A helical minibinder for a Hermetia illucens lipid-recognition protein

The target was the MD-2-related lipid-recognition domain-containing protein of Hermetia illucens.

Target sequence: MYRLLIIALTFANALAETPVSRCGDSPFPTYVQIEGCDIQPCPIIKGTTGRFHLEFVADFDAKNLTTNVVAKIFGMSVAYPVPDDQKYTCQHLLHGSYCPIYKGEDVSYVFELFIGTFYPEISLSVEVSVTDEKDRVLTCFSAAISVKKGE

Starting binder: NKEMREENTRRLRTLRRRLRRLLEHQPDDALLIFMLRIAIKMLEIIAEMEEQEEYANEEEKEEQEEQLEEMAELIDILEDVVEKFEEEEEKQNQ

Predicted complex (target, then binder):
Amino acid sequence: MYRLLIIALTFANALAETPVSRCGDSPFPTYVQIEGCDIQPCPIIKGTTGRFHLEFVADFDAKNLTTNVVAKIFGMSVAYPVPDDQKYTCQHLLHGSYCPIYKGEDVSYVFELFIGTFYPEISLSVEVSVTDEKDRVLTCFSAAISVKKGE
Amino acid sequence: NKEMREENTRRLRTLRRRLRRLLEHQPDDALLIFMLRIAIKMLEIIAEMEEQEEYANEEEKEEQEEQLEEMAELIDILEDVVEKFEEEEEKQNQ
């Protein structure tokens, strides 16, 4: 019992982390927490704001950062239109980080996206990536999501 | 069958025209543009699968039919969402 509590407390600090999938050979984040998601498929409640916390180590210097969201369904990939205030990542960096970022730097930020009430209640995969001004991939993860109606 | 392919060709032409007009006149309507691009891409995939069905064996045809039904259902959903979205925007702009 006591040893399980210690593990649970240590794991509770890491329980915010969501198990996510790799994007092929792309660099992988060191930490991902998708709000409301303990295990894939992640429930995404329409009419609410989806949120994730992402951390990664920069494999190269980057002047600017862009968050990209790509929907994957039936073998096709379609870029999701991220609002400008969330697309440009540099203004959302945490812990005093700012652009330009440099190789070896630990970088973290929070991303928010309102899920409209007109979204279809479907399941799909989403790839989330951060790219620099030259479209090089700094980090990428994939997650299965299921769009649901709120209660 | 031949009637379904002709109907899907007409639907594809209609959606492409809608997308073109939207990009010209309402390029900031990102969600609607996104929905149209998905619907168009799915119809393009269906057309390709239907063309390949002419040369497919019976096992391949059964697998393709199930896939086609799932995609058709999603396309109908997407078209309904796009239509409702456009109706709601028109009401708010009046």

All structures and binding effects here are model predictions, and experiments might show otherwise.

The first variant, Phe34Ile/Met42Phe, altered the binder's second helix, where Phe34 lay against target Ala71, Val78, Ala79, Tyr80 and Pro81, and Met42 against target Phe74 and Met76. It was predicted to weaken binding relative to the starting design, which remained the reference. No reliable pose emerged, but isoleucine may have been too small to cover the ring's broad footprint.

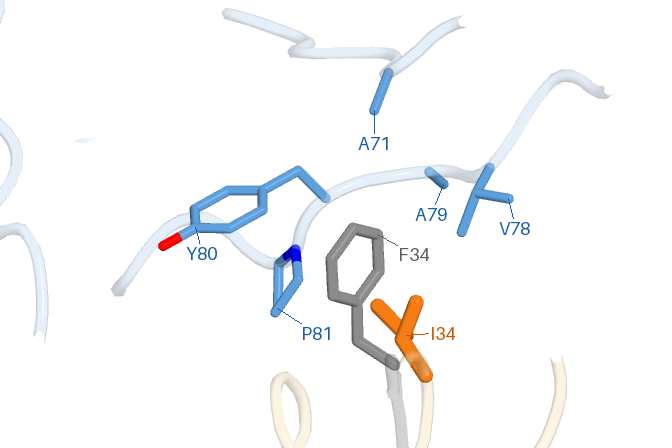
Phe34Ile beside target Ala71 and Val78 to Pro81, with the old side chain gray, the new one orange and target residues blue. Dashes in these pictures mark polar contacts in a single prediction; the text goes by what most predictions agree on, which may be fewer bonds.

Ile45Ala/Glu70Gln replaced a second-helix contact with target Met76 and a third-helix contact with target Phe74. The score was essentially unchanged, and the reference was kept. Although the pose was uncertain, neither the bulk of Ile45 nor the charge of Glu70 appeared essential.

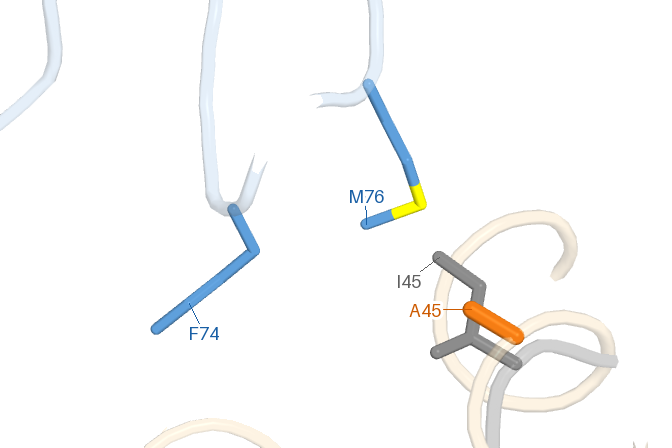
Ile45Ala with target Phe74 and Met76.

In the third helix, Leu78Asn/Phe85Ser changed a leucine that grazed target Pro120 and a ring resting on target Phe118. This variant was inferior by the score and could not be placed with confidence. Small polar side chains were probably poor partners for these nonpolar rings.

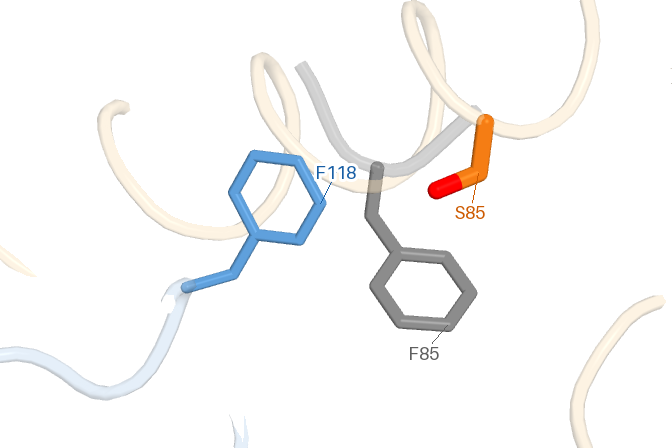
Phe85Ser near target Phe118, with the variant overlaid on the reference pose.

Phe34Leu/Lys41Tyr exchanged the binder's ring beside target Ala71 and Val78 to Pro81, along with a lysine touching target Met76. Binding was predicted to weaken. The pose was unresolved, though a second setback with an aliphatic residue at 34 suggested that greasiness alone was insufficient there.

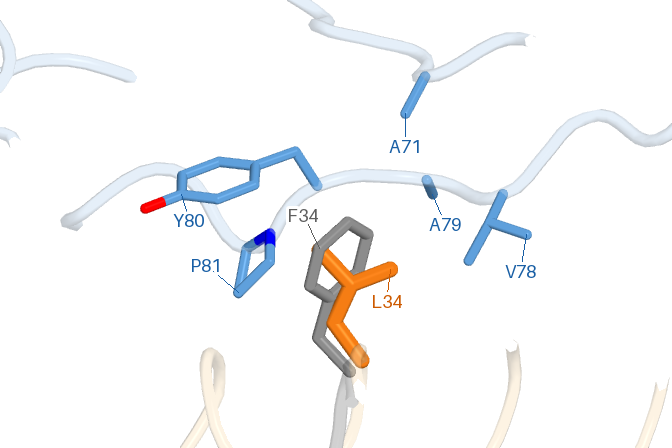
Phe34Leu near target Ala71 and Val78 to Pro81, overlaid on the reference pose.

Binder Ile38 sat against target Val78, and Glu88 against target Phe118, before the mutations Ile38Ala/Glu88Ile. The pair proved inferior by the score, with no dependable pose. Shortening Ile38 may have left a gap over the target's strand.

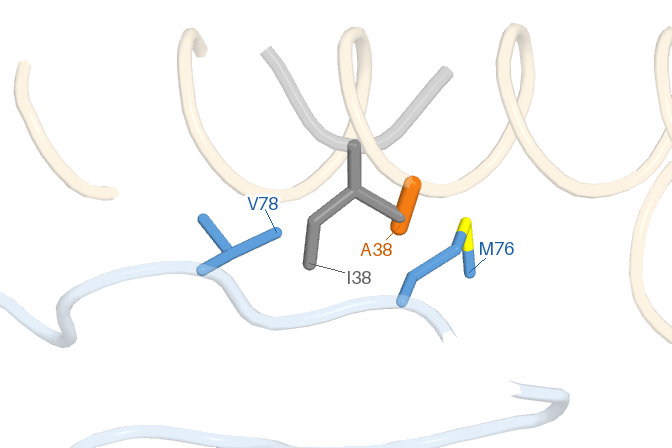
Ile38Ala with target Met76 and Val78.

Ile45Pro/Met71Ala replaced side chains touching target Met76 and Phe74, respectively. The model predicted weaker binding and offered no trustworthy pose. Since alanine at 45 had seemed tolerable, proline's disruption of the helix was a plausible cause, as was trimming Met71.

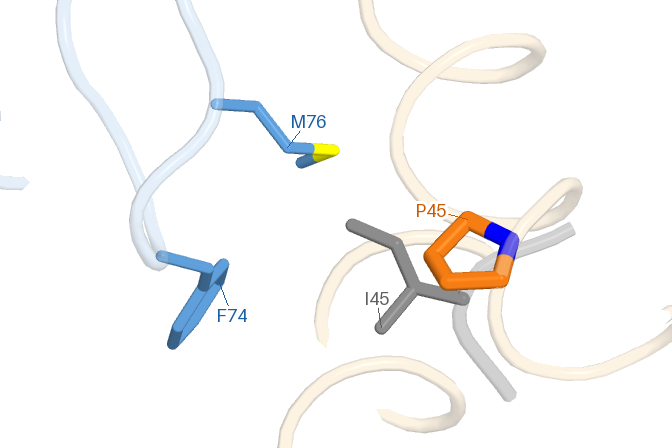
Ile45Pro with target Phe74 and Met76.

Met71Leu/Leu74Ile involved two third-helix residues that both met target Phe74, with Leu74 also reaching target Ile73 and Ile122. By the score, the variant was inferior. Its placement was unclear, but both mutations preserved hydrophobicity, pointing to shape or to isoleucine's lower helix propensity.

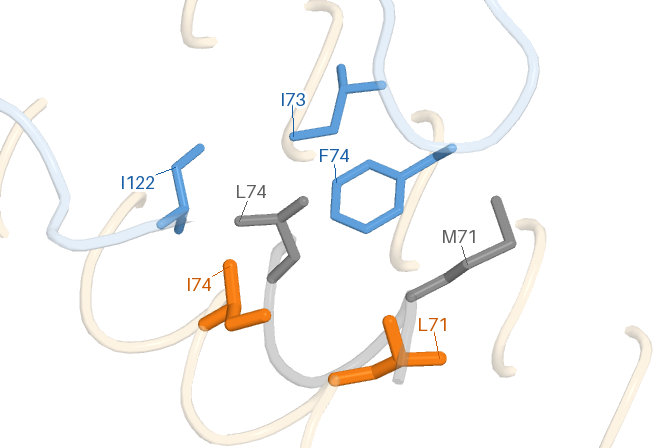
Met71Leu/Leu74Ile with target Ile73, Phe74 and Ile122.

Arg37Asn/Met42Ile changed an arginine with no persistent target contact and the methionine lying on target Phe74 and Met76. It was predicted to strengthen binding and became the reference. Ile42 kept both partners, while Asn37 made no lasting contact. In the third helix, Ile77 gained target Ile122 and Val81 gained target Pro120. The less flexible isoleucine may have seated the helices better, although the two mutations were never tested separately.

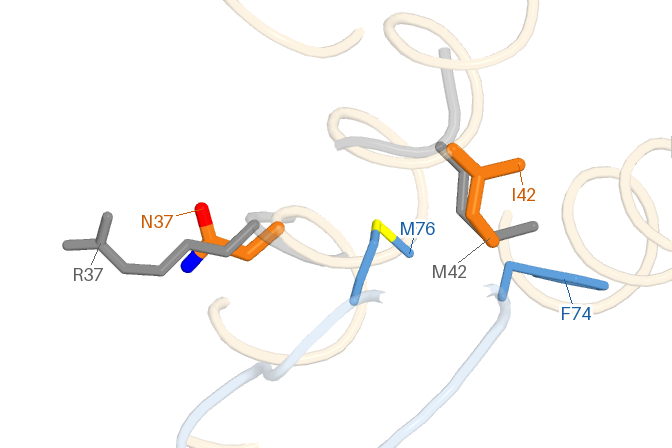
Arg37Asn/Met42Ile with target Phe74 and Met76.

On this background, Ile45Thr/Gln67Leu altered the isoleucine against target Met76 and a third-helix glutamine that only brushed target Phe74. Weaker binding was predicted. Leu67 settled onto the phenylalanine, but Thr45 scarcely reached the methionine, and binder Ile77 lost target Ile122. The added contact apparently did not offset the loosening elsewhere.

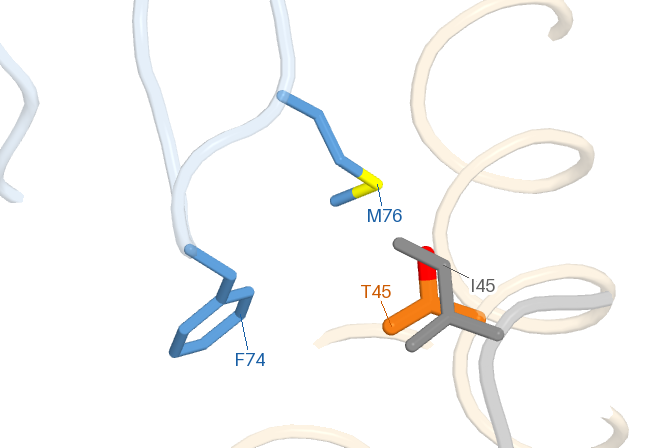
Ile45Thr with target Phe74 and Met76.

Ala30Met/Leu31Tyr enlarged two second-helix residues, the first touching target Pro81 and the second target Tyr80 and Tyr119. Predicted binding hardly moved, so the reference stood. Met30 retained the proline, Tyr31 added it to its partners, and binder Met35 gained target Tyr119, while Ile77 lost target Ile122. There seemed to be room for larger groups here, without a net benefit.

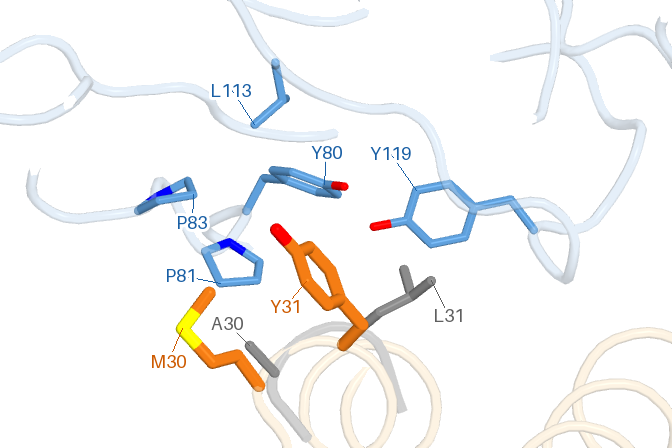
Ala30Met/Leu31Tyr with target Tyr80, Pro81, Pro83, Leu113 and Tyr119.

Met35Arg/Met71Asp put charges in place of methionines that contacted target Pro120 and Phe74, respectively. The variant was far inferior by the score, and its pose was undetermined. Charged groups would probably pay heavily for shedding water against such nonpolar partners.

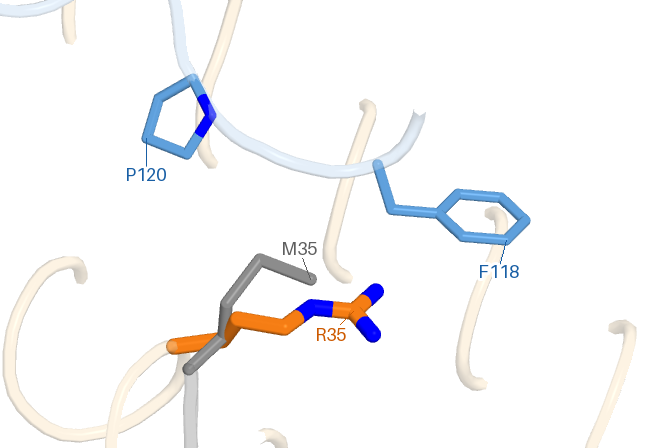
Met35Arg with target Phe118 and Pro120.

In Gln67Trp/Val81Phe, aromatic rings replaced the glutamine at the fringe of target Phe74 and the valine against target Pro120. A large weakening of binding was predicted. Crowding was a possible explanation, although no reliable pose was available to show it.

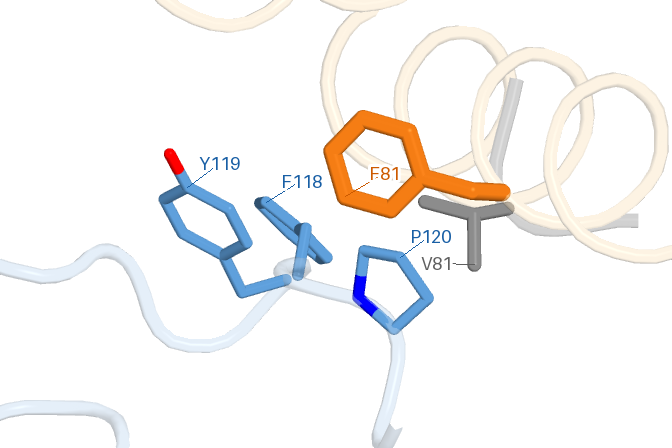
Val81Phe with target Phe118, Tyr119 and Pro120.

Glu70Lys/Met71His changed two neighbours that both leaned on target Phe74. This pair was markedly inferior by the score and had no well-defined placement. The charge reversal may have upset the helix's electrostatics, or the polar histidine may have suited the target ring poorly.

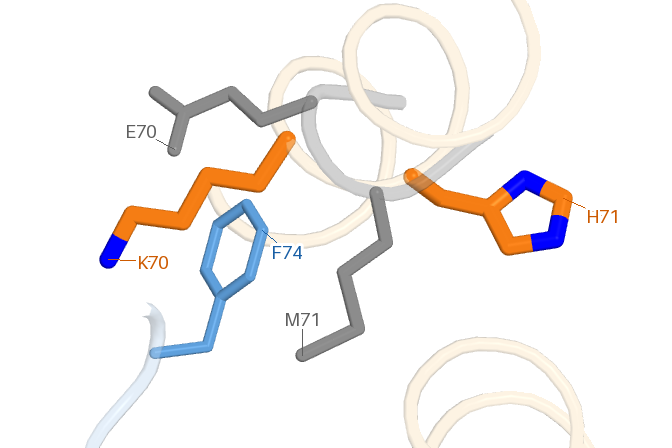
Glu70Lys/Met71His near target Phe74, overlaid on the reference pose.

Ile42Ser/Leu74Glu replaced the isoleucine on target Phe74 and Met76 and the leucine on target Ile73 and Ile122. It was predicted to weaken binding. The pose was doubtful, but a hydroxyl and a carboxylate would be expected to match this oily patch badly.

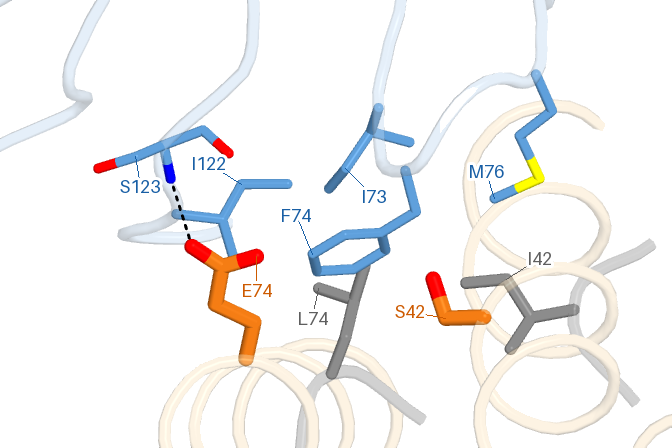
Ile42Ser/Leu74Glu with target Ile73, Phe74, Met76, Ile122 and Ser123.

Gln26Tyr/Ala30Gln changed a loop residue with no regular target contact and the alanine beside target Pro81. It was predicted to strengthen binding greatly and became the reference. Gln30 spanned target Pro81 and Pro83, whereas Tyr26 formed no stable contact. Binder Leu31 gained target Phe118, Ile33 gained target Pro81, and Asn37 now hydrogen-bonded to the backbone of target Ala79. Meanwhile, Phe34 lost that alanine, and Ile42 and Met71 lost target Phe74. The binder seemed to have shifted toward the prolines. Length at 30 was unlikely to be the whole reason, since the variant with methionine there had brought no gain.

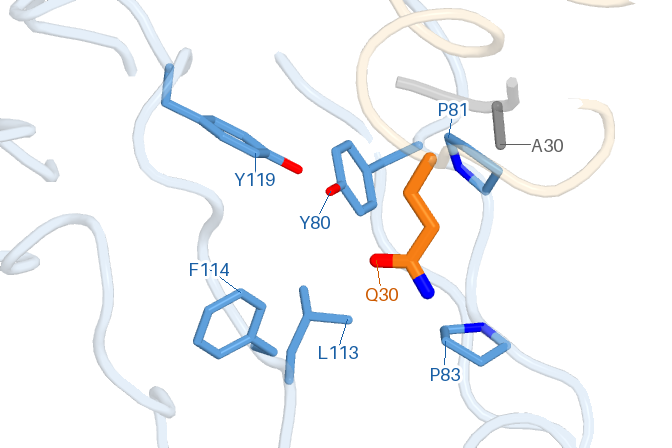
Ala30Gln with target Tyr80, Pro81, Pro83, Leu113, Phe114 and Tyr119.

Met71Phe/Glu88Ala replaced a methionine now lacking a consistent contact and the glutamate against target Phe118. The variant scored about level with the reference and was not carried forward. Phe71 reached target Met76, and both Ala88 and binder Lys84 touched target Phe118. The carboxylate at 88 appeared dispensable.

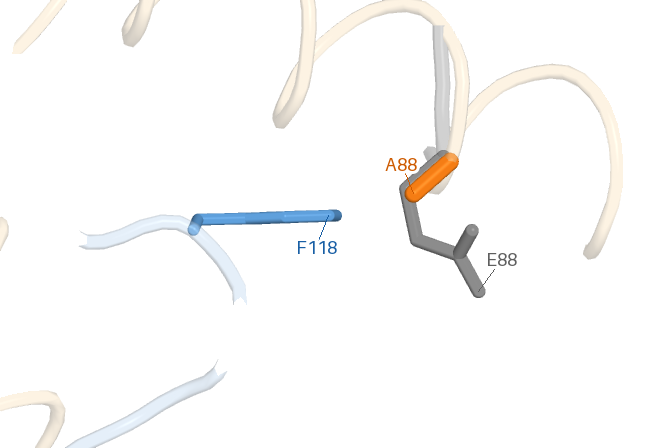
Glu88Ala with target Phe118.

Leu31Lys/Phe34Tyr altered the leucine against target Phe118 and Tyr119 and the ring against target Ala71, Val78, Tyr80 and Pro81. Much weaker binding was predicted, without a credible pose. Tyrosine at 31 had been tolerated, so the trouble may have been lysine's charge among aromatic rings, a buried hydroxyl at 34, or both.

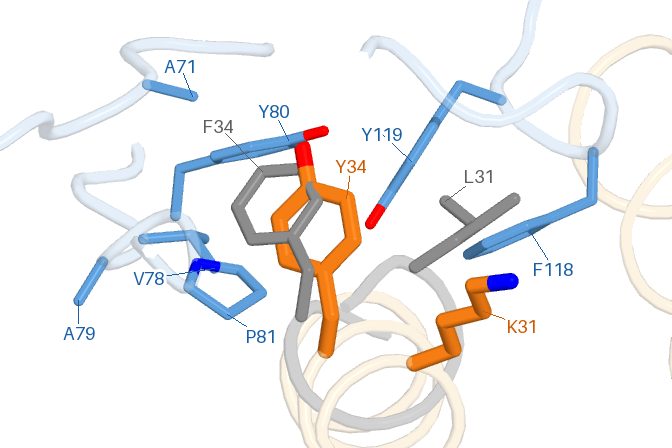
Leu31Lys/Phe34Tyr with target Ala71, Val78 to Pro81, Phe118 and Tyr119.

Phe34Ala/Ile77Trp removed that same binder ring from target Ala71, Val78, Tyr80 and Pro81 and enlarged the isoleucine against target Pro120. The score marked it as far inferior. With the pose unsettled, a cavity at 34 and crowding at 77 were both plausible causes.

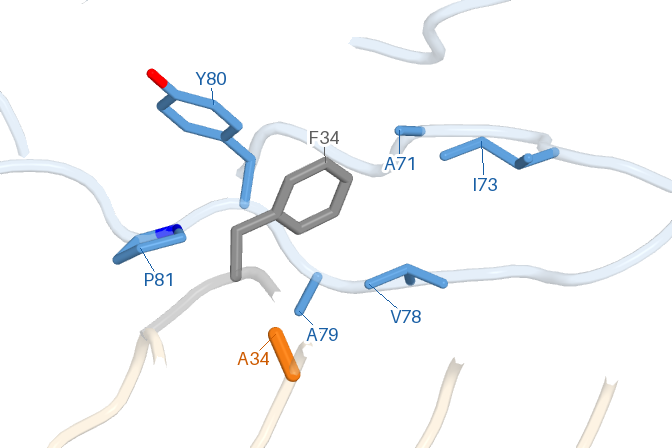
Phe34Ala with target Ala71, Ile73 and Val78 to Pro81.

The best design overall carried Gln26Tyr/Ala30Gln/Arg37Asn/Met42Ile. It was far superior to the start by the score, and its interface was modelled with confidence.

Final binder: NKEMREENTRRLRTLRRRLRRLLEHYPDDQLLIFMLNIAIKILEIIAEMEEQEEYANEEEKEEQEEQLEEMAELIDILEDVVEKFEEEEEKQNQ

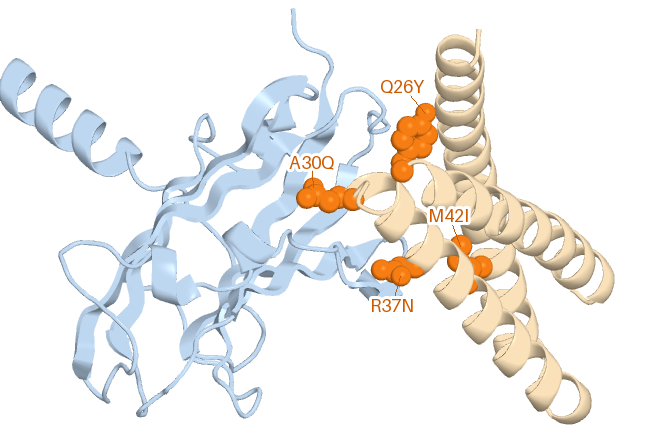
The final complex, with the target pale blue, the binder pale orange and side chains differing from the start as orange spheres.

The predictions favored two helices covering a largely nonpolar target surface with closely fitted side chains. In the binder's second helix, that meant phenylalanine at 34 against target Ala71, Val78, Tyr80 and Pro81, since every variant replacing it fared worse. Around it, they favored an uncharged, hydrophobic residue at 31 for target Phe118 and Tyr119, isoleucine at 38 for target Ile73 and Val78, and isoleucine at 42 for target Met76. Polar residues found a place in Gln30, over the target's prolines, and Asn37, bonded to its backbone. Tyr26 accompanied the largest gain, although the contacts did not explain its role.

In the third helix, the predictions favored Leu74 against target Ile73 and Phe74, modest aliphatic residues at 77 and 81 against target Pro120, and Phe85 against target Phe118. They disfavored variants with new charges at 31, 35, 71 or 74, small polar groups at 42, 78 or 85, large rings at 77 or 81, or proline at 45. Because mutations always came in pairs, each single-position preference remained an inference.